# Reshaping a nanobody against an ascorbate-specific EIIA protein

The target was the ascorbate-specific PTS system EIIA component from Anaerococcus.

Target sequence: MEFTDKNTEFDIVVKDWEQAILETGKLLEESGYANENYKYNIINDVKNYGSYIMISPNVVIPHTRPENGALKIGCTIITIKNDIYFDDNNKDAIKVLIGFTAIDNKNHLEMLKNIINIIEKGLVDKLNYFLNLSKKDKLIYLNSLVKGGK

Starting nanobody, numbered sequentially along the chain: EVQLVESGGGLVQPGGSLRLSCAASGFTFNPLVSIHWVRRAPGKGEELVARLYTLSRDTYYADSVKGRFTISADISKNTAYLQMNSLRVEDTAVYYCARNGLVEDDGYVGPGRDHWGQGTLVTVSS

Predicted complex (target, then binder):
Amino acid sequence: MEFTDKNTEFDIVVKDWEQAILETGKLLEESGYANENYKYNIINDVKNYGSYIMISPNVVIPHTRPENGALKIGCTIITIKNDIYFDDNNKDAIKVLIGFTAIDNKNHLEMLKNIINIIEKGLVDKLNYFLNLSKKDKLIYLNSLVKGGK
Amino acid sequence: EVQLVESGGGLVQPGGSLRLSCAASGFTFNPLVSIHWVRRAPGKGEELVARLYTLSRDTYYADSVKGRFTISADISKNTAYLQMNSLRVEDTAVYYCARNGLVEDDGYVGPGRDHWGQGTLVTVSS
């Protein structure tokens, strides 16, 4: 996978977690990975199940079932400049959203392995460093993790 | 079937220690889940006591227990722990282990149901 200006959006300001997921879904849609319904299905899942998509402090992986609007395999990354939170008792602000789609179970598991590797190698213990990089350097940093990590 | 079984509660004097265990079955601890300890004292609502993110090993502690309680997990035993030191009377509660996060079901990884065990009673009394 490769990150470009077309599948990333850095340092945006949003009012709440729903807007953050809508921006993630819009980016997935514009990149051709998902249809317009995918983002709303993610929001419904979060409303029903809480902040389950936060798998590391400040890092969330918005996604839903392939039949809920996935068109092809893809990944997007958004960073949030302001502090926003889920509505449950989760105390960690949302700062990085790694949205993704998959079309079958094999692609789903492979995408998750790649995302876990990015988080583990590049965002755990290094989140503040990453968030303070320029937009250009964020992109370079992310691509270095994909090409060198594994 | 997914199960979480808490153990290790009991009666202890103020200043004492207890170690709670949470044995998981029907799923494995993996990078996509977090483990929580929640307590409910008589006449009070739920309080999130501690959280452990499996991927990052980052922890959260309520201010009321910070410095006294430690959450941990042993992946090889599929078990989480809450070490409780310097116990106080106000720590008296039923303690529940719970998970949150993503679980695999038939090759799809999505929201898991929150699972709570039966709880284990901790009584701190002189």
């Amino acid at each position: 996978m490769e990150f470009t200006d077309k599948n990333t959006e850095f340092d945006i300001v949003v009012k709440d977690w729903e807007q953050a997921i809508l921006e993630t879904g819009k980016l997935l849609e514009e990149s051709g990975y998902a249809n317009e319904n995918y983002k709303y299905n993610i929001i419904n899942d979060v409303k029903n199940y809480g902040s389950y998509i936060m798998i590391s402090p400040n890092v969330v992986i918005p996604h839903t079932r392939p039949e809920n609007g996935a068109l092809k395999i893809g990944c997007t990354i958004i960073t949030i400049k302001n502090d926003i939170y889920f509505d449950d008792n989760n105390k960690d602000a949302i700062k990085v959203l790694i949205g993704f789609t998959a079309i079958d179970n094999k692609n789903h598991l492979e995408m998750l392995k790649n995302i876990i590797n990015i988080i583990e190698k590049g965002l755990v213990d290094k989140l503040n460093y990453f968030l303070n990089l320029s937009k250009k350097d964020k992109l370079i940093y992310l691509n270095s993790l994909v090409k060198g990590g594994k | 079937e997914v199960q979480l079984v808490e153990s290790g509660g009991g009666l202890v004097q103020p200043g004492g220690s207890l170690r709670l265990s949470c044995a998981a079955s029907g799923f494995t601890f993996n990078p996509l889940v977090s483990i929580h300890w929640v307590r409910r004292a008589p006449g009070k609502g739920e309080e999130l006591v501690a959280r452990l993110y499996t991927l990052s090993r980052d922890t959260y502690y309520a201010d009321s227990v910070k410095g006294r309680f430690t959450i941990s997990a042993d992946i090889s035993k599929n078990t989480a722990y809450l070490q409780m030191n310097s116990l106080r009377v106000e720590d008296t509660a039923v303690y529940y282990c719970a998970r949150n996060g993503l679980v695999e079901d038939d090759g799809y990884v999505g929201p898991g149901r929150d699972h709570w065990g039966q709880g284990t009673l901790v009584t701190v009394s002189s």

All structures and binding effects described here were computed, not measured.

## 1. Y53Q

In the starting nanobody, Y53 in CDR2 lay against target residues M54, I55, S56 and P57 and hydrogen-bonded to target D92. With glutamine in its place, the mutant was predicted to bind far worse. It could not be placed reliably on the target. Glutamine can form hydrogen bonds, but probably could not replace the broad face of the ring.

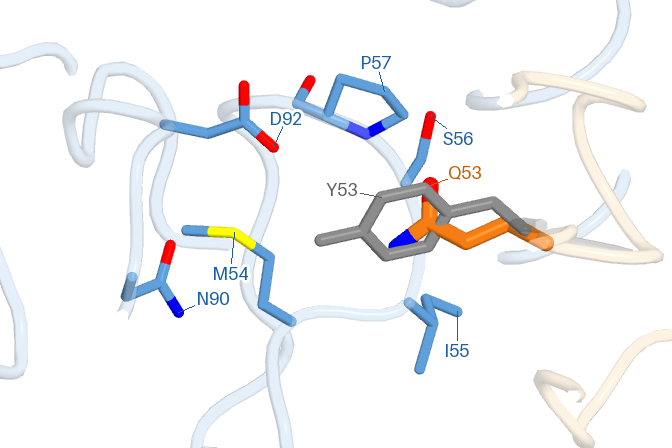
Y53Q near target M54, I55, S56, P57, N90 and D92, with the old side chain gray, the new one orange and target residues blue. Each close-up shows one of several predicted models, with close polar atoms joined by dashes; the text goes by what most predictions agree on, which may be fewer bonds.

## 2. Y53F, L55F and P111L

This mutant removed the hydroxyl of Y53, replaced L55, which touched target I119 and E120, and changed P111 in CDR3, which rested on target Y49 and Y52. The modelled interaction got weaker.

F53 kept the ring's packing but lost the hydrogen bond to target D92. F55 met target I55, I116 and E120, while L111 reached target Y52, I53 and I61. Despite gains elsewhere, binder L102 lost contact with target Y52, I61 and H63. L111 may have crowded it out, though the substitutions were not tested separately.

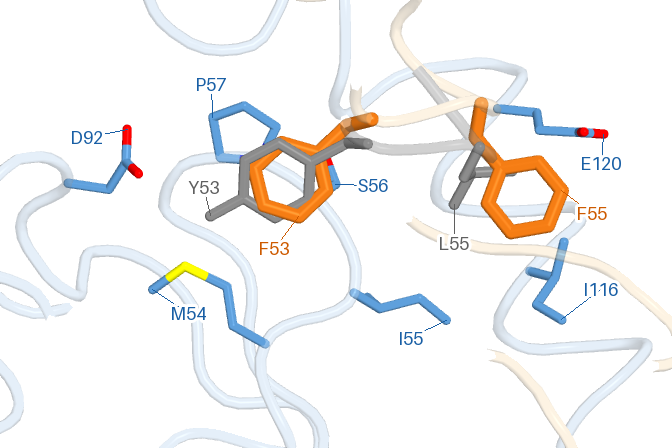
Y53F and L55F with target M54, I55, S56, P57, D92, I116 and E120.

## 3. Y108S

Y108 in CDR3 nestled among target H63, T64, R65, P66 and H108, hydrogen-bonding to the backbone of R65. The calculation strongly disfavored serine here. S108 only grazed target N105, and backbone hydrogen bonds from binder D106 to target N105 and binder V109 to target H63 disappeared. The tyrosine likely both filled this site and held its neighbors in position.

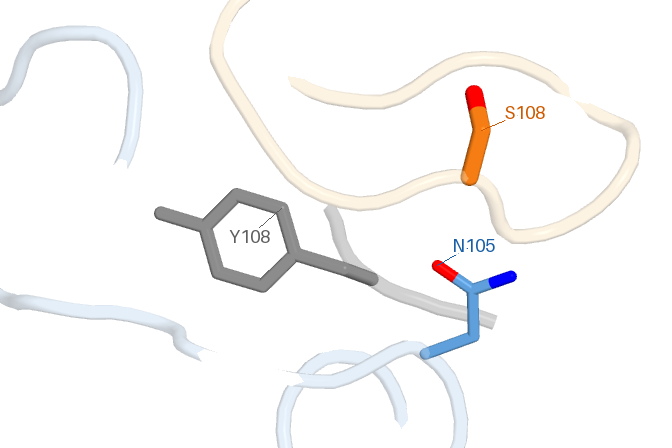
Y108S and target N105, with the old binder superimposed on the new pose.

## 4. L55V, G101S and D106P

L55 sat against target I119 and E120. In CDR3, G101 brushed target Y52, and the backbone of D106 hydrogen-bonded to target N105. Replacing all three made the modelled interaction much weaker, with no dependable binding geometry. Proline restricts the backbone and lacks an amide hydrogen, so it may have distorted the loop, but either other substitution could also be responsible.

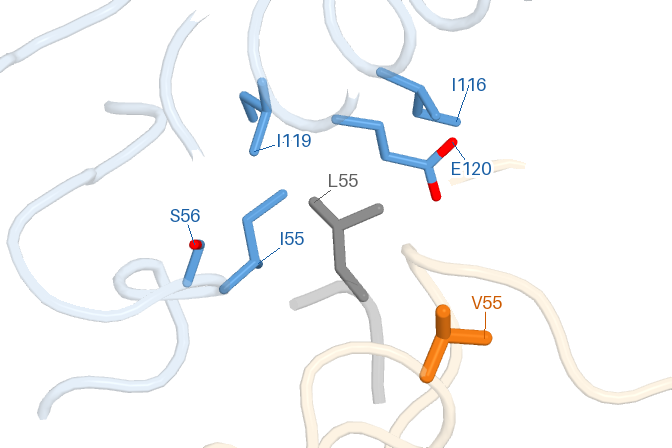
L55V with target I55, S56, I116, I119 and E120.

## 5. D106N

D106, with its backbone bond to target N105, was next changed alone to its neutral counterpart. Predicted binding stayed about the same, and the parent sequence was retained. N106 made the same bond, suggesting that the charge here mattered little. A salt bridge also appeared between binder R51 and target D92, without evident benefit.

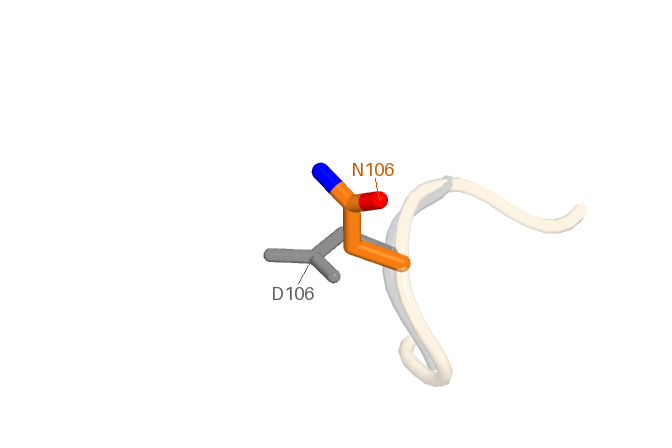
D106N, with no target residue near enough to be drawn.

## 6. Y53R, G101M and V109Y

These substitutions replaced the Y53 ring on target M54 through P57, the small G101 beside target Y52, and V109 in CDR3. That valine touched target H108 and L112 and made backbone hydrogen bonds to target H63 and H108. The mutant was heavily disfavored by the calculation, and its structure on the target was uncertain. Losing the ring and overfilling the space around CDR3 are both plausible causes.

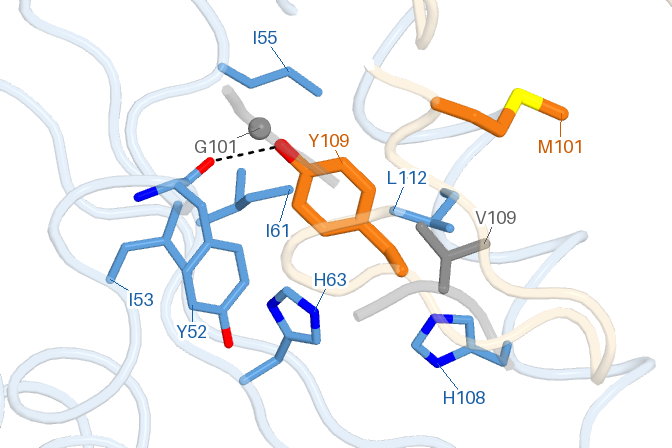
V109Y and G101M with target Y52, I53, I55, I61, H63, H108 and L112.

## 7. R51S

R51 in CDR2 leaned on target N90. Shortening it to serine left a mutant predicted to bind much worse. S51 made no lasting contact, and binder Y53 lost its contact with target M54, although binder L55 picked up target I55. The long arginine may have helped seat Y53 as well as reaching the target itself.

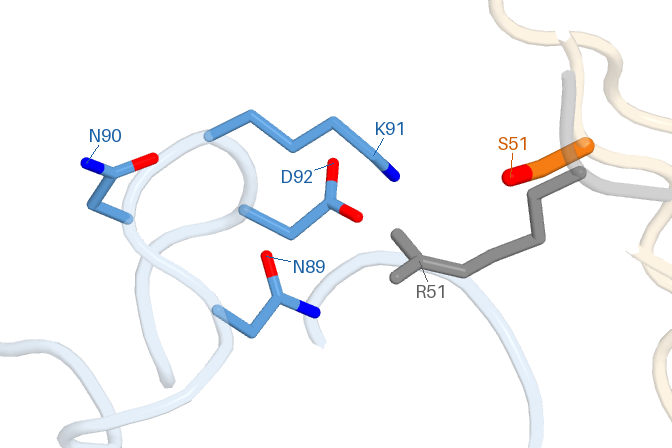
R51S with target N89, N90, K91 and D92.

## 8. S56I

The binder's S56, a CDR2 residue touching target V124, became isoleucine. This weakened the modelled interaction. I56 added contacts with target S56 and P57, while target D92 lost its hydrogen bond to binder Y53 and gained a salt bridge with binder R51. The branched side chain may have disturbed the tyrosine's fit.

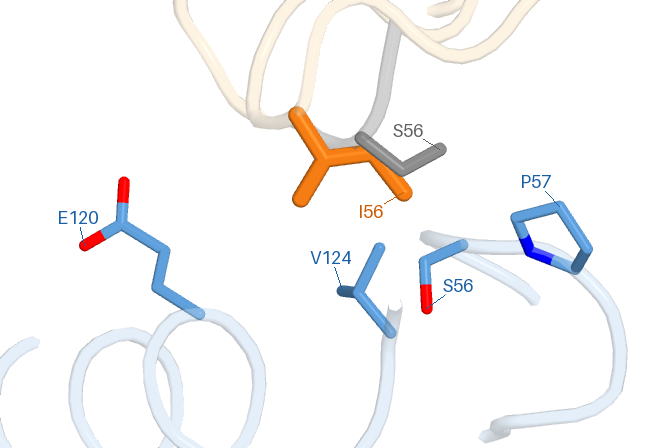
Binder S56I with target S56, P57, E120 and V124.

## 9. L32W, R51S and Y53V

L32 in CDR1 touched target I116, R51 touched target N90, and Y53 covered target M54 through P57. Changing them together produced far worse predicted binding.

W32 spread across target I55, L112 and I116, but S51 had no stable partner and V53 reached only target P57. R51S had already been costly alone, and the shrunken contact at position 53 probably did not help. The tryptophan's own effect could not be separated out.

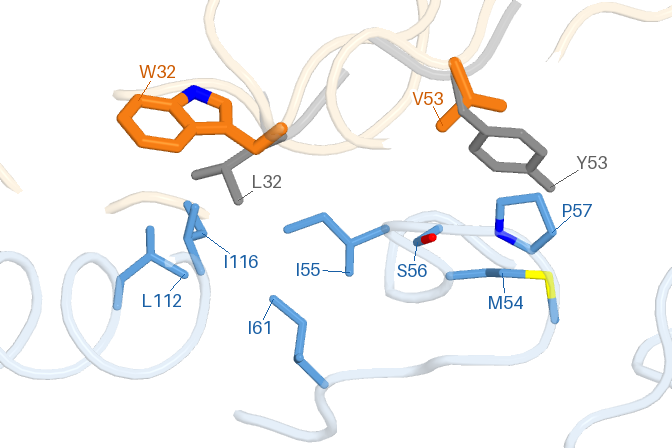
Y53V and L32W with target M54, I55, S56, P57, I61, L112 and I116.

## 10. D58F

Phenylalanine replaced D58, a CDR2 residue resting on target P57. The mutant was disfavored by the calculation. F58 kept that contact and added target V124, but target I55 lost contact with binder Y53 and met binder L55 instead. As at position 56, extra bulk seems to have come at the tyrosine's expense.

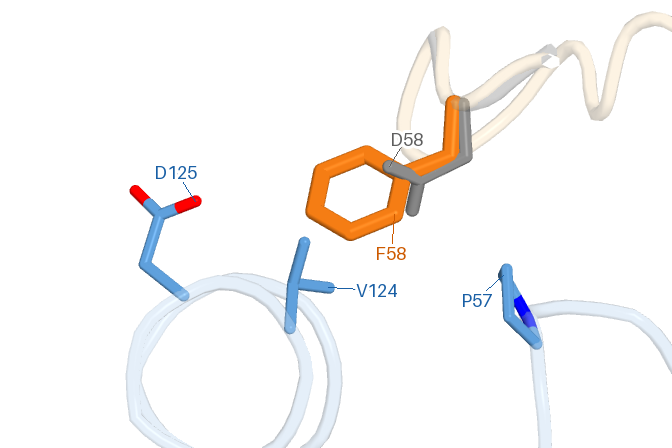
D58F with target P57, V124 and D125.

## 11. E104Q

E104 in CDR3 only skimmed target L109. Glutamine left the modelled interaction essentially unchanged, so the starting nanobody remained the parent sequence. Q104 was just as peripheral, which suggests that this charge contributed little.

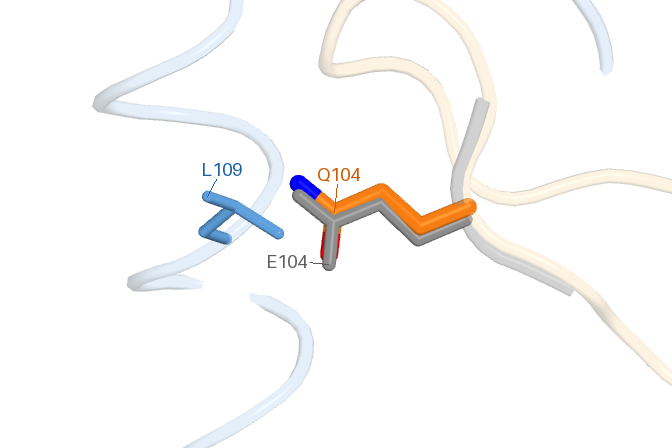
E104Q beside target L109.

## 12. P31R, T54L and P111G

P31 in CDR1 lay on target I116, T54 in CDR2 had no persistent target contact, and P111 rested on target Y49 and Y52. The mutant was predicted to bind better and became the parent sequence, carrying all three substitutions forward.

R31 formed a salt bridge with E120 on a target helix. L54 still had no regular partner, and G111 only brushed the target tyrosines. Elsewhere, binder L48 reached target K91 and binder R51 paired with target D92. Binder L55 traded target I119 for I55, while binder L102 and V109 lost some packing. The new charge pair at position 31 is an attractive explanation, but removing prolines may also have let the loops settle differently. No single substitution can be credited.

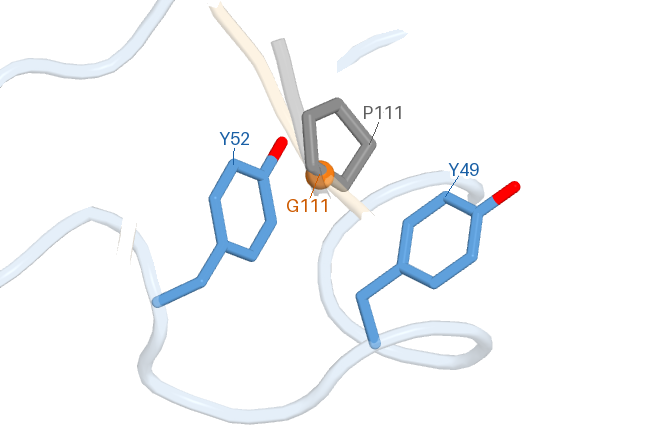
P111G with target Y49 and Y52.

## 13. L55Y, S56T and G107P

In the new parent sequence, L55 touched target I55 and E120, S56 touched target V124, and G107 in CDR3 lay loosely against target N105, H108 and L109. With all three replaced, the modelled interaction became far weaker, and no trustworthy pose emerged. Larger residues may have crowded CDR2, or proline may have blocked a backbone shape that glycine allowed.

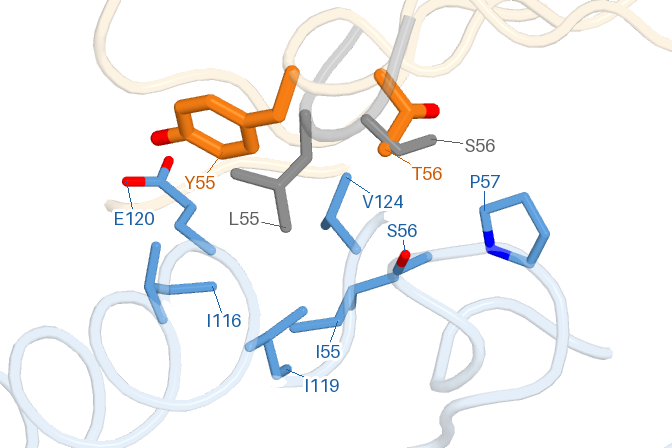
Binder L55Y and S56T with target I55, S56, P57, I116, I119, E120 and V124.

## 14. D58S

D58, still against target P57, was this time changed to serine. The calculation favored the substitution, and it joined the parent sequence.

S58 kept the contact with target P57. Binder Y53 gained packing against target D92, while binder R51 lost its salt bridge to that residue. Taken with D58F, this suggests that a small side chain here leaves Y53 room to settle. Removing the charge is unlikely to be the whole explanation, since phenylalanine did that too.

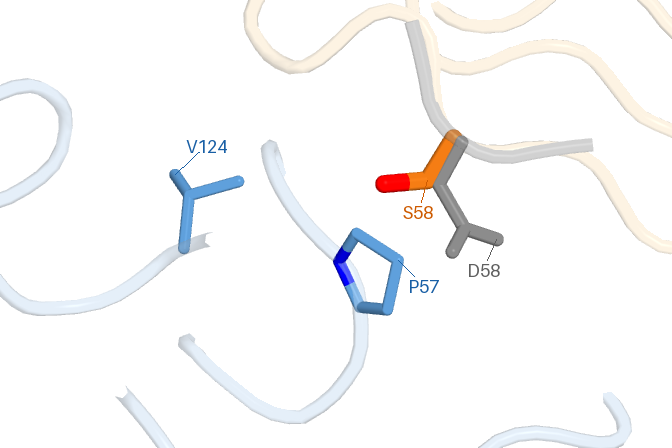
D58S with target P57 and V124.

## 15. N100P, G110Y and G112L

These CDR3 residues made only glancing contacts: N100 with target Y49, S51 and Y52, G110 with target Y52 and H63, and G112 with target Y49. The mutant was predicted to bind far worse than the parent sequence.

None of the new side chains found a firm contact. Target R65 lost both a salt bridge with binder D105 and its backbone hydrogen bond with binder Y108. Proline and the bulky replacements for glycine probably reshaped the loop, disturbing residues that had not been changed.

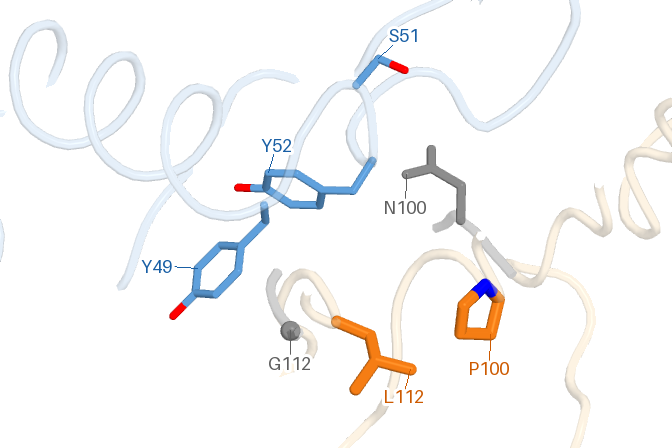
N100P and G112L with target Y49, S51 and Y52.

## 16. V33H

V33 in CDR1, which had no sustained contact with the target, became histidine. The modelled interaction got stronger, and the substitution was kept. H33 made no sustained contact either, so the contacts do not explain the gain.

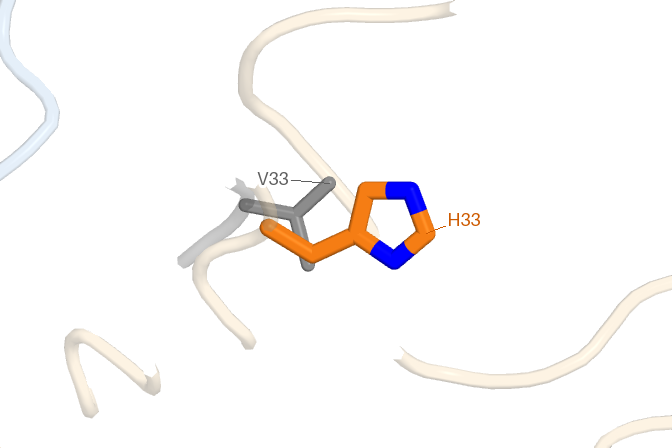
V33H, with no target residue close enough to show.

## The resulting nanobody

The best design was mutant 16, carrying P31R, V33H, T54L, D58S and P111G. It was predicted to bind far better than the starting nanobody, and its interface was modelled with confidence.

Final sequence: EVQLVESGGGLVQPGGSLRLSCAASGFTFNRLHSIHWVRRAPGKGEELVARLYLLSRSTYYADSVKGRFTISADISKNTAYLQMNSLRVEDTAVYYCARNGLVEDDGYVGGGRDHWGQGTLVTVSS

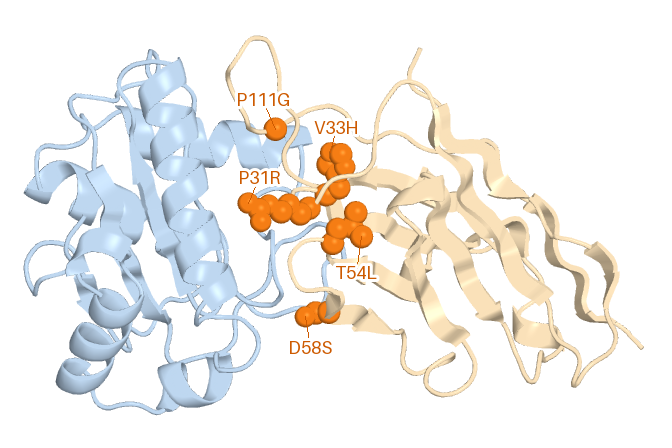
The whole final complex, with the target pale blue, the binder pale orange and side chains that differ from the start as orange spheres.

## What this target wants from a binder

The predictions favor an interface anchored by tyrosines at binder positions 53 and 108. Y53 covers the target loop from M54 to P57 and hydrogen-bonds to target D92. Y108 fits against target H63 through P66 and H108, bonding to the backbone of R65. Both sites appear to suit a broad ring with a polar tip, and every mutant that replaced either tyrosine was disfavored.

Around these anchors, the favored design places hydrophobic L32, L55, L102 and V109 against target side chains including Y52, I55, I61, L112 and I116. Binder positions 106 and 109 supply backbone hydrogen bonds. Complementary charges pair binder R31 with target E120 and binder D105 with target R65, although neither pair was tested alone. The calculations also prefer arginine to serine at binder position 51, histidine to valine at 33, and small serines at 56 and 58.

The predictions argue against bulky hydrophobic residues at 56 and 58, where added contacts came with weaker modelled binding. They also counsel caution about introducing proline or replacing glycine in CDR3, changes tried only in combinations and always strongly disfavored. A new contact seems most likely to help when it leaves the tyrosine anchors in place.